The site on this HMA domain-containing protein from Petrosaviidae poses a mixed chemical problem. A helix presents small alanines among bulkier hydrophobic side chains, while charged and amide groups lie on and beside it. An antibody must cover that uneven surface and compensate any polar group it takes out of water.

Target sequence: METIELKVEMVAIHEKRLRKCLSKVRGIEKVEVDGSIQKVVVTGYANRNKILKALRRVGLRVEFWSPHNEILNAYASASLMINNFIFF

Starting antibody Fv: VH: EVQLVESGGGLVQPGGSLRLSCVASGFTFSDSYMNWVRQAPGKGLEWLSYINKDGSYAYYADSVKGRFTISRDNAKNSMYLQMNSLRAEDTAVYYCVRLYIGTNPSGTLLVEQSWGQGTLVTVSS VL: DIVMTQSPLSLPVTPGEPASISCRSSQSVVYQSLNVLDWYLQKPGQSPQLLIYLASNRFSGVPDRFSGSGSGTDFTLKISRVEAEDVGVYYCMQFLDSYTFGQGTRLEIK

Nothing here is measured in a laboratory: structures and outcomes alike are computed. Numbering runs sequentially along each chain, with antibody residues marked heavy or light. Each trial is compared with the reference, the best design so far.

## Trial 1: heavy Ser32Asn

Introducing heavy Ser32Asn is predicted to leave binding about the same. Neither version of this CDR-H1 position gives a reliable placement on the target, so there are no contacts to compare. The starting design remains the reference.

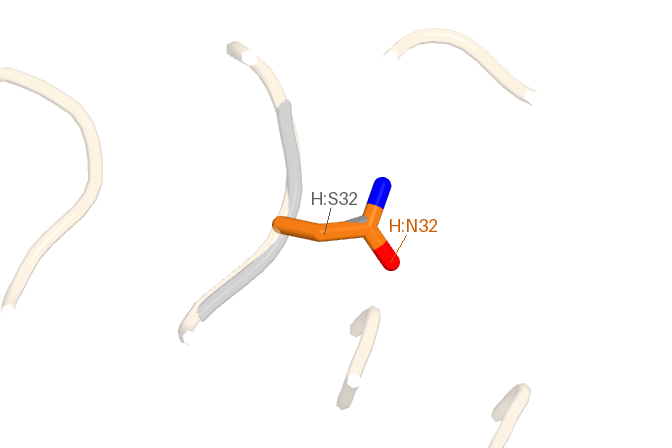
Heavy Ser32Asn is shown with the old side chain gray and the new one orange; target residues, blue in other close-ups, are too distant to draw. The close-ups each come from a single predicted structure, whose polar contacts are dashed; the text goes by what most predictions agree on, which may be fewer bonds.

## Trial 2: light Ser33Gly

With light Ser33Gly, predicted affinity stays near that of the reference. The CDR-L1 glycine allows more backbone freedom but finds no lasting contact with the target, and it is not adopted here.

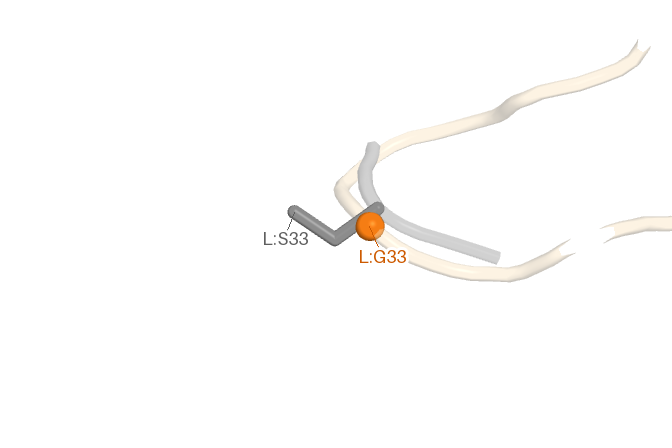
Light Ser33Gly is shown with no target residue in range.

## Trial 3: heavy Asp54Ser

The heavy Asp54Ser variant is modelled as roughly equivalent to the reference, which stays unchanged. CDR-H2 loses a negative charge, and the serine has no consistent partner on the target.

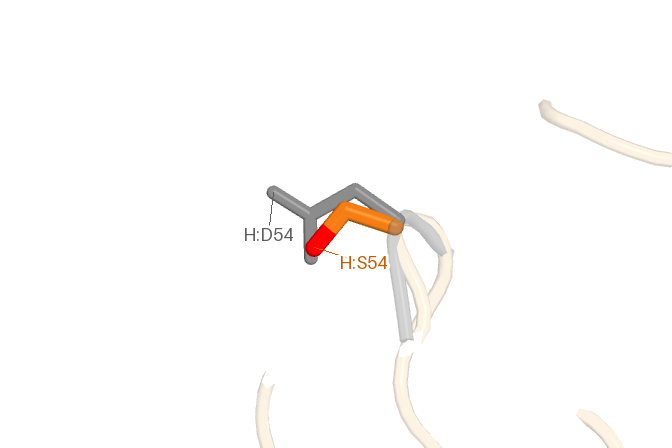
Heavy Asp54Ser is shown without nearby target residues.

## Trial 4: heavy Tyr59Phe and Ile101Val

Incorporating heavy Tyr59Phe and Ile101Val is not expected to alter affinity appreciably. The CDR-H2 phenylalanine rests on target Pro67, and the CDR-H3 valine on target Ala74 and Tyr75. These are sensible nonpolar pairings, but the reference is too uncertainly placed to show whether they are new. Neither substitution is kept.

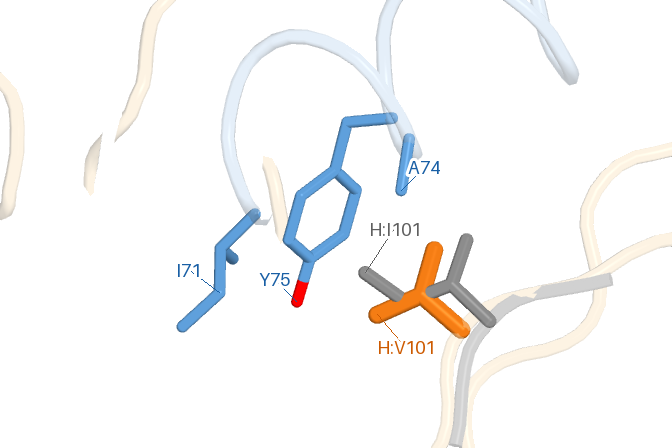
Heavy Ile101Val appears beside target Ile71, Ala74 and Tyr75.

## Trial 5: heavy Glu112Met

With heavy Glu112Met, predicted binding improves greatly, and this variant becomes the reference. The antibody now has a credible placement, yet the CDR-H3 methionine makes no persistent target contact, so direct contacts do not explain the gain. Replacing a carboxylate with a nonpolar side chain may favor a more suitable loop conformation.

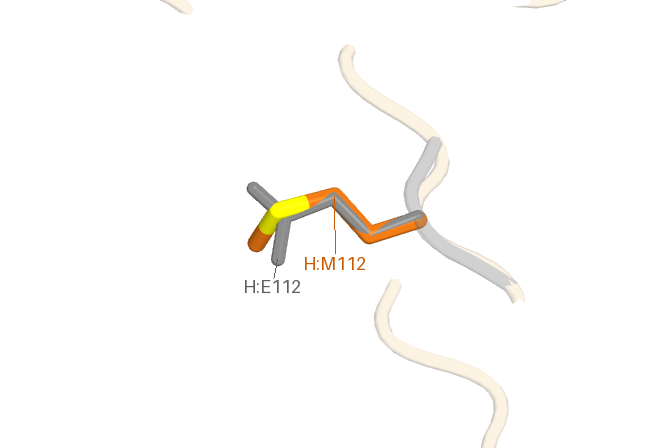
Heavy Glu112Met is shown with no target residue close enough to draw.

## Trial 6: heavy Tyr33Gly and light Gln32Arg

The complex bearing heavy Tyr33Gly and light Gln32Arg is predicted to be far looser, and the pair is dropped. In the reference, the CDR-H1 tyrosine hydrogen-bonds to target Glu70 and lies against Ile71. The CDR-L1 glutamine hydrogen-bonds to target Gln38 and touches Glu9 and Ala76.

The variant cannot be placed reliably. Glycine removes both ring and hydroxyl, while arginine adds length and charge; either could be responsible.

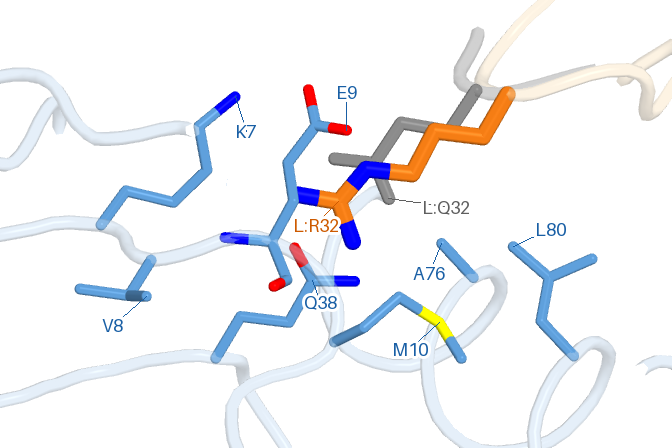
Light Gln32Arg is overlaid near target Lys7, Glu9, Gln38 and Ala76.

## Trial 7: light Gln32Thr

Introducing light Gln32Thr is predicted to lower binding. Threonine only grazes target Glu9 and Ala76, and the hydrogen bond to target Gln38 disappears. Although polar, it probably lacks the reach of glutamine, which stays.

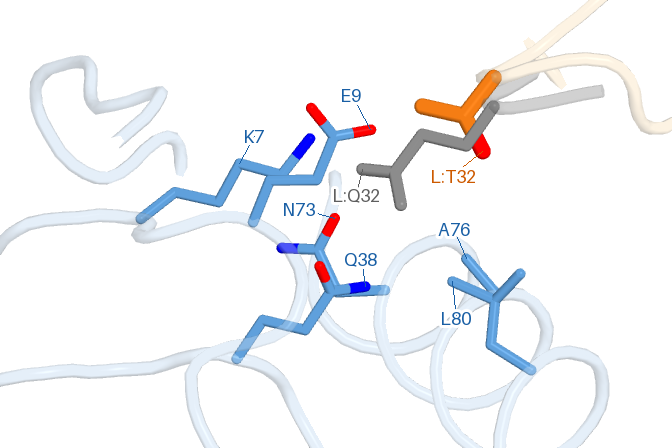
Light Gln32Thr appears with target Lys7, Glu9, Gln38 and Ala76.

## Trial 8: heavy Gly107Asp and light Tyr31Arg

With heavy Gly107Asp and light Tyr31Arg, computed affinity falls far below the reference. The original CDR-H3 glycine merely brushes target Ala78 and Ile82, whereas the CDR-L1 tyrosine hydrogen-bonds to target Lys7 and Asn73 and covers Leu72 and Ala76.

No dependable binding arrangement remains. Arginine may be repelled by target Lys7, but aspartate could also disturb the heavy loop. Both are discarded.

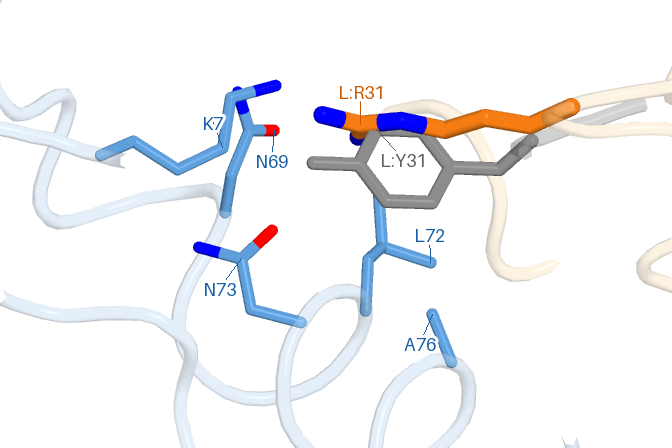
Light Tyr31Arg is overlaid near target Lys7, Leu72, Asn73 and Ala76.

## Trial 9: heavy Pro105Ser and light Ser33Gly

The variant with heavy Pro105Ser and light Ser33Gly is modelled as an improved binder, and both substitutions enter the reference. Neither position holds a target contact before or after, but light Gln32 gains a hydrogen bond to target Lys7.

Added flexibility in CDR-H3 and CDR-L1 may let neighboring residues settle better. Light Ser33Gly alone was neutral in a different background, so the credit cannot be assigned.

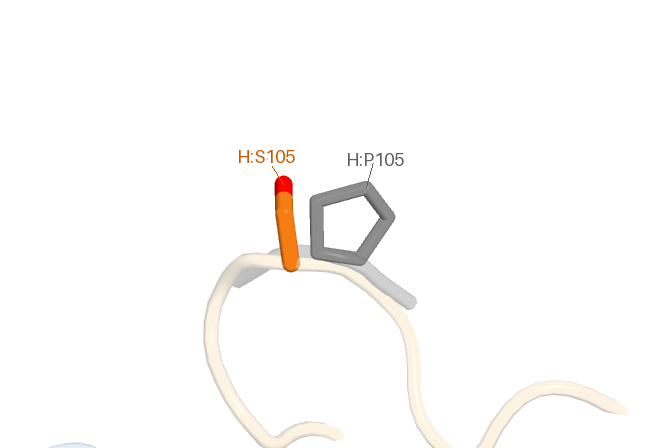
Heavy Pro105Ser is shown with no target residue nearby.

## Trial 10: heavy Tyr57Ala and light Tyr31Lys

Incorporating heavy Tyr57Ala and light Tyr31Lys is expected to reduce affinity sharply, so the reference stands. Heavy Tyr57 in CDR-H2 normally leans on target Pro67 and His68, while light Tyr31 links target Lys7 and Asn73. The variant's placement is uncertain. Losing either ring could cost packing, and the new lysine may meet a like charge at target Lys7.

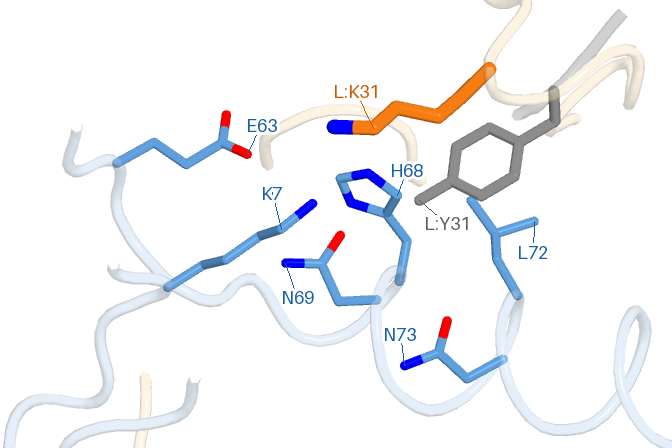
Light Tyr31Lys appears with target Lys7, Asn69, Leu72 and Asn73.

## Trial 11: heavy Tyr33Phe and light Tyr31Ile

With heavy Tyr33Phe and light Tyr31Ile, predicted binding suffers badly, and neither is kept. No trustworthy complex emerges. Phenylalanine cannot hydrogen-bond to target Glu70, nor isoleucine to target Lys7 and Asn73. Hydrophobic bulk alone therefore seems insufficient at one or both positions, although isoleucine also changes the shape.

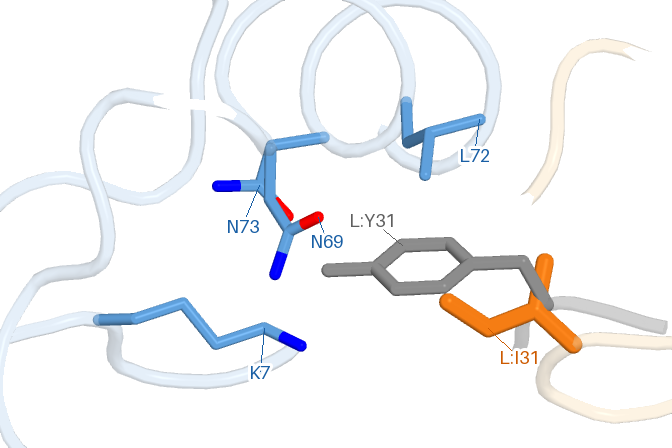
Light Tyr31Ile is overlaid near target Lys7, Asn69, Leu72 and Asn73.

## Trial 12: heavy Tyr57Arg and Thr108Ile

The complex bearing heavy Tyr57Arg and Thr108Ile is predicted to be much looser, and the pair is set aside. Arginine keeps contact with target Pro67, loses His68 and forms salt bridges with target Glu5 and Glu70. The CDR-H3 isoleucine reaches target Ile82, whereas threonine had no regular partner.

The light chain gains some packing, but its Tyr31 and Gln32 lose their hydrogen bonds to target Lys7, and light Gln32 leaves target Glu9. Those losses may outweigh the salt bridges, which often yield little because charges must shed water to pair.

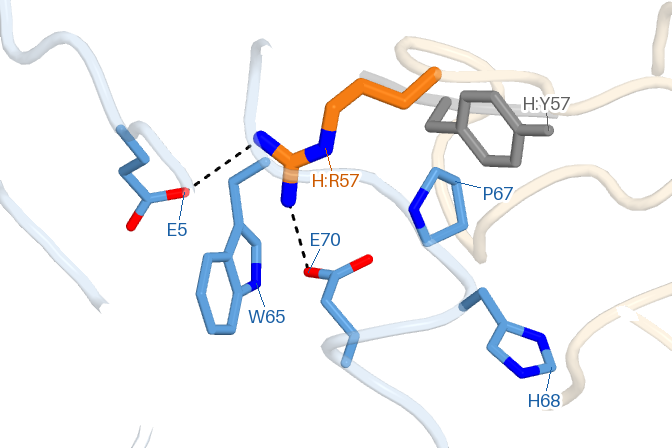
Heavy Tyr57Arg appears with target Glu5, Pro67, His68 and Glu70.

## Trial 13: light Leu34Val

Introducing light Leu34Val is predicted to lower binding greatly. The CDR-L1 leucine fits against target Tyr75, Ala76 and Ser79; valine only skims the latter pair. Light Gln32 also loses its bond to target Lys7. Despite new contacts elsewhere, the shorter side chain apparently leaves the helix poorly covered, and leucine stays.

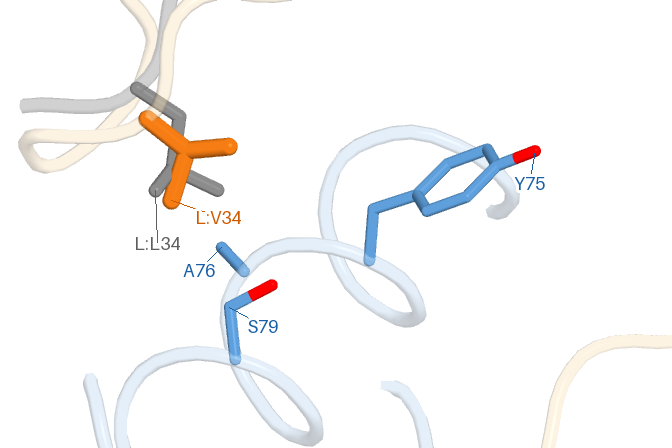
Light Leu34Val appears beside target Tyr75, Ala76 and Ser79.

## Trial 14: heavy Ile101Val

With heavy Ile101Val, predicted affinity is essentially retained. Valine still meets target Ala74 and Tyr75, and heavy Tyr59 picks up target His68. Isoleucine's extra carbon seems dispensable, but the reference is unchanged.

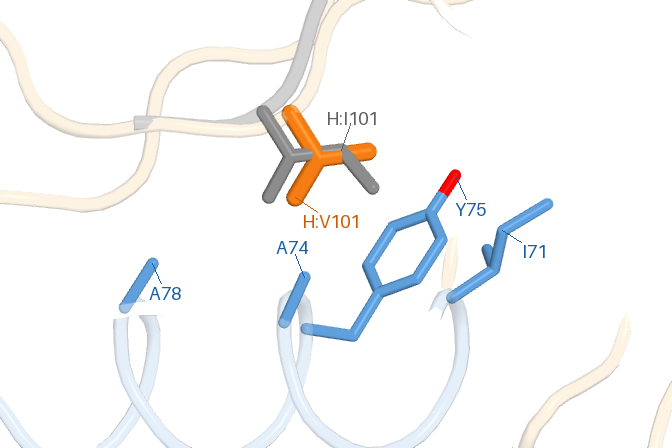
Heavy Ile101Val appears with target Ile71, Ala74, Tyr75 and Ala78.

## Trial 15: light Gln32Asn and Leu96Val

The variant with light Gln32Asn and Leu96Val is modelled as a severely compromised binder and is not retained. Its position on the target is unresolved. The original glutamine hydrogen-bonds to target Lys7 and Gln38, while the CDR-L3 leucine hardly reaches target Leu72. A shortened amide would fit the reach problem suggested by threonine, though valine may contribute.

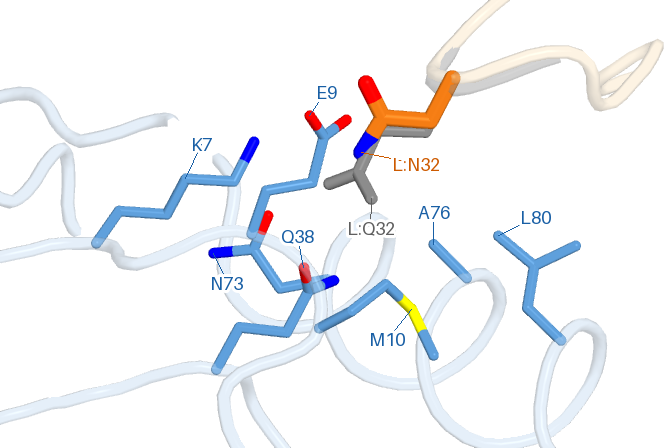
Light Gln32Asn is overlaid near target Lys7, Glu9, Gln38 and Ala76.

## Trial 16: light Tyr31Gly and Phe95Asn

Incorporating light Tyr31Gly and Phe95Asn is expected to reduce affinity steeply, so both are dropped. Both original rings press on target Leu72, and the CDR-L3 phenylalanine also meets target Tyr75. The variant has no convincing placement, plausibly because it gives up aromatic packing along with the tyrosine's hydrogen bonds.

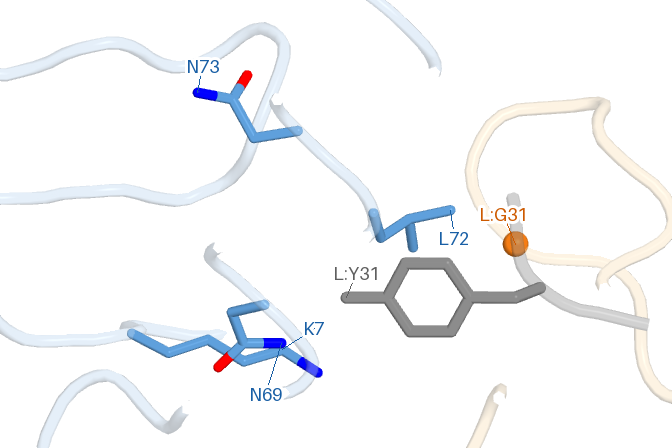
Light Tyr31Gly appears with target Lys7, Asn69, Leu72 and Asn73.

## Trial 17: light Leu54Pro

With light Leu54Pro, predicted binding suffers, and leucine is retained. This CDR-L2 position still contacts target Tyr75, but light Leu34 loses target Ala76, and light Gln32 loses its bond to target Lys7. Proline's constrained backbone may shift the neighboring loop.

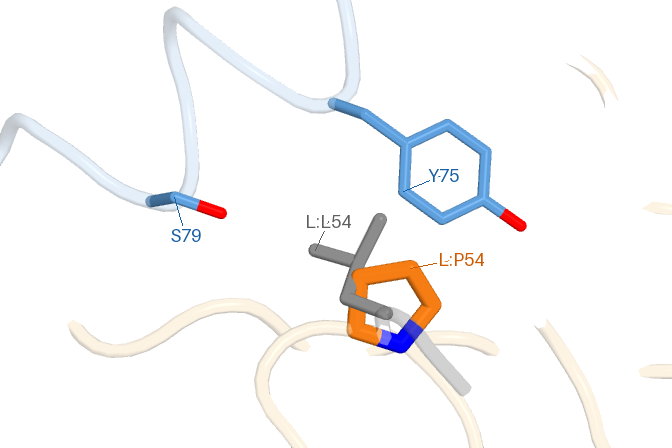
Light Leu54Pro appears beside target Tyr75 and Ser79.

## Trial 18: heavy Ile101Tyr

The complex bearing heavy Ile101Tyr is predicted to be far looser, so the reference holds. Isoleucine nestles against target Ala74 and Tyr75, whereas tyrosine yields no reliable arrangement. Since valine is tolerated, the large ring probably overcrowds this spot.

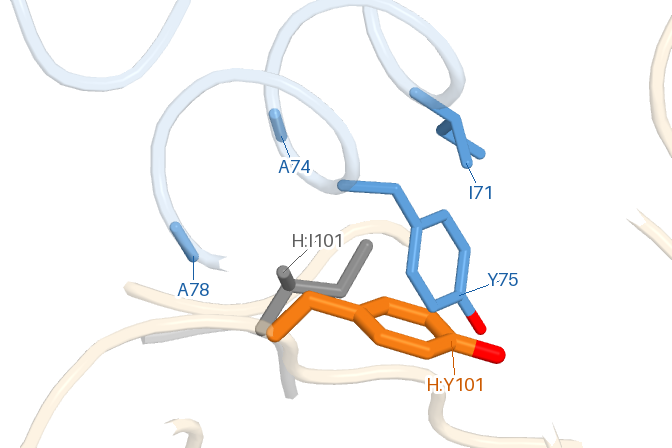
Heavy Ile101Tyr is overlaid near target Ile71, Ala74, Tyr75 and Ala78.

## What the target wants

The best design is that of trial 9, carrying heavy Glu112Met, heavy Pro105Ser and light Ser33Gly. It has a confidently modelled interface and is predicted to bind far better than the start.

Final sequence: VH: EVQLVESGGGLVQPGGSLRLSCVASGFTFSDSYMNWVRQAPGKGLEWLSYINKDGSYAYYADSVKGRFTISRDNAKNSMYLQMNSLRAEDTAVYYCVRLYIGTNSSGTLLVMQSWGQGTLVTVSS VL: DIVMTQSPLSLPVTPGEPASISCRSSQSVVYQGLNVLDWYLQKPGQSPQLLIYLASNRFSGVPDRFSGSGSGTDFTLKISRVEAEDVGVYYCMQFLDSYTFGQGTRLEIK

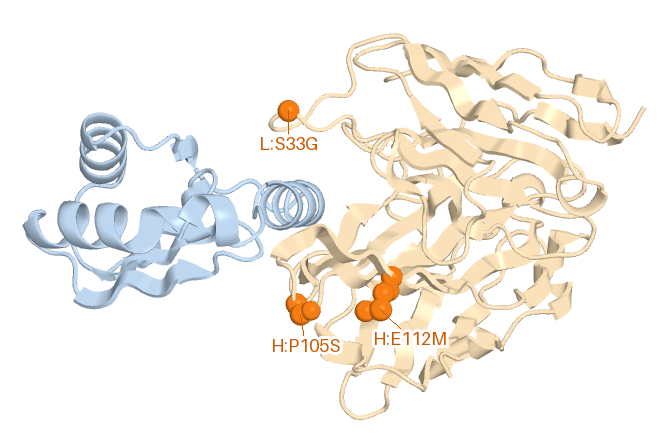
The final complex shows the target in pale blue and the binder in pale orange, with substituted side chains as orange spheres.

The predictions favor closely fitted hydrophobic side chains over target Leu72, Ala74, Tyr75 and Ala76: leucine at light 34 and 54, isoleucine or valine at heavy 101, and probably phenylalanine at light 95.

Around this patch they favor neutral hydrogen-bonding groups with enough reach. Light Gln32 serves target Lys7 and Gln38, light Tyr31 serves target Lys7 and Asn73, and heavy Tyr33 and the untested heavy Asn52 serve target Glu70. Heavy Tyr57 adds a ring over target Pro67 and His68. The case for these tyrosines rests on paired substitutions, so their individual importance is less certain.

The predictions argue against shortening light Gln32 or Leu34, putting proline at light 54, crowding heavy 101, or trading the contacting tyrosines for charged or tiny residues. They favor preserving those contacts while varying loop positions that do not steadily touch the target, where all the computed gains arise.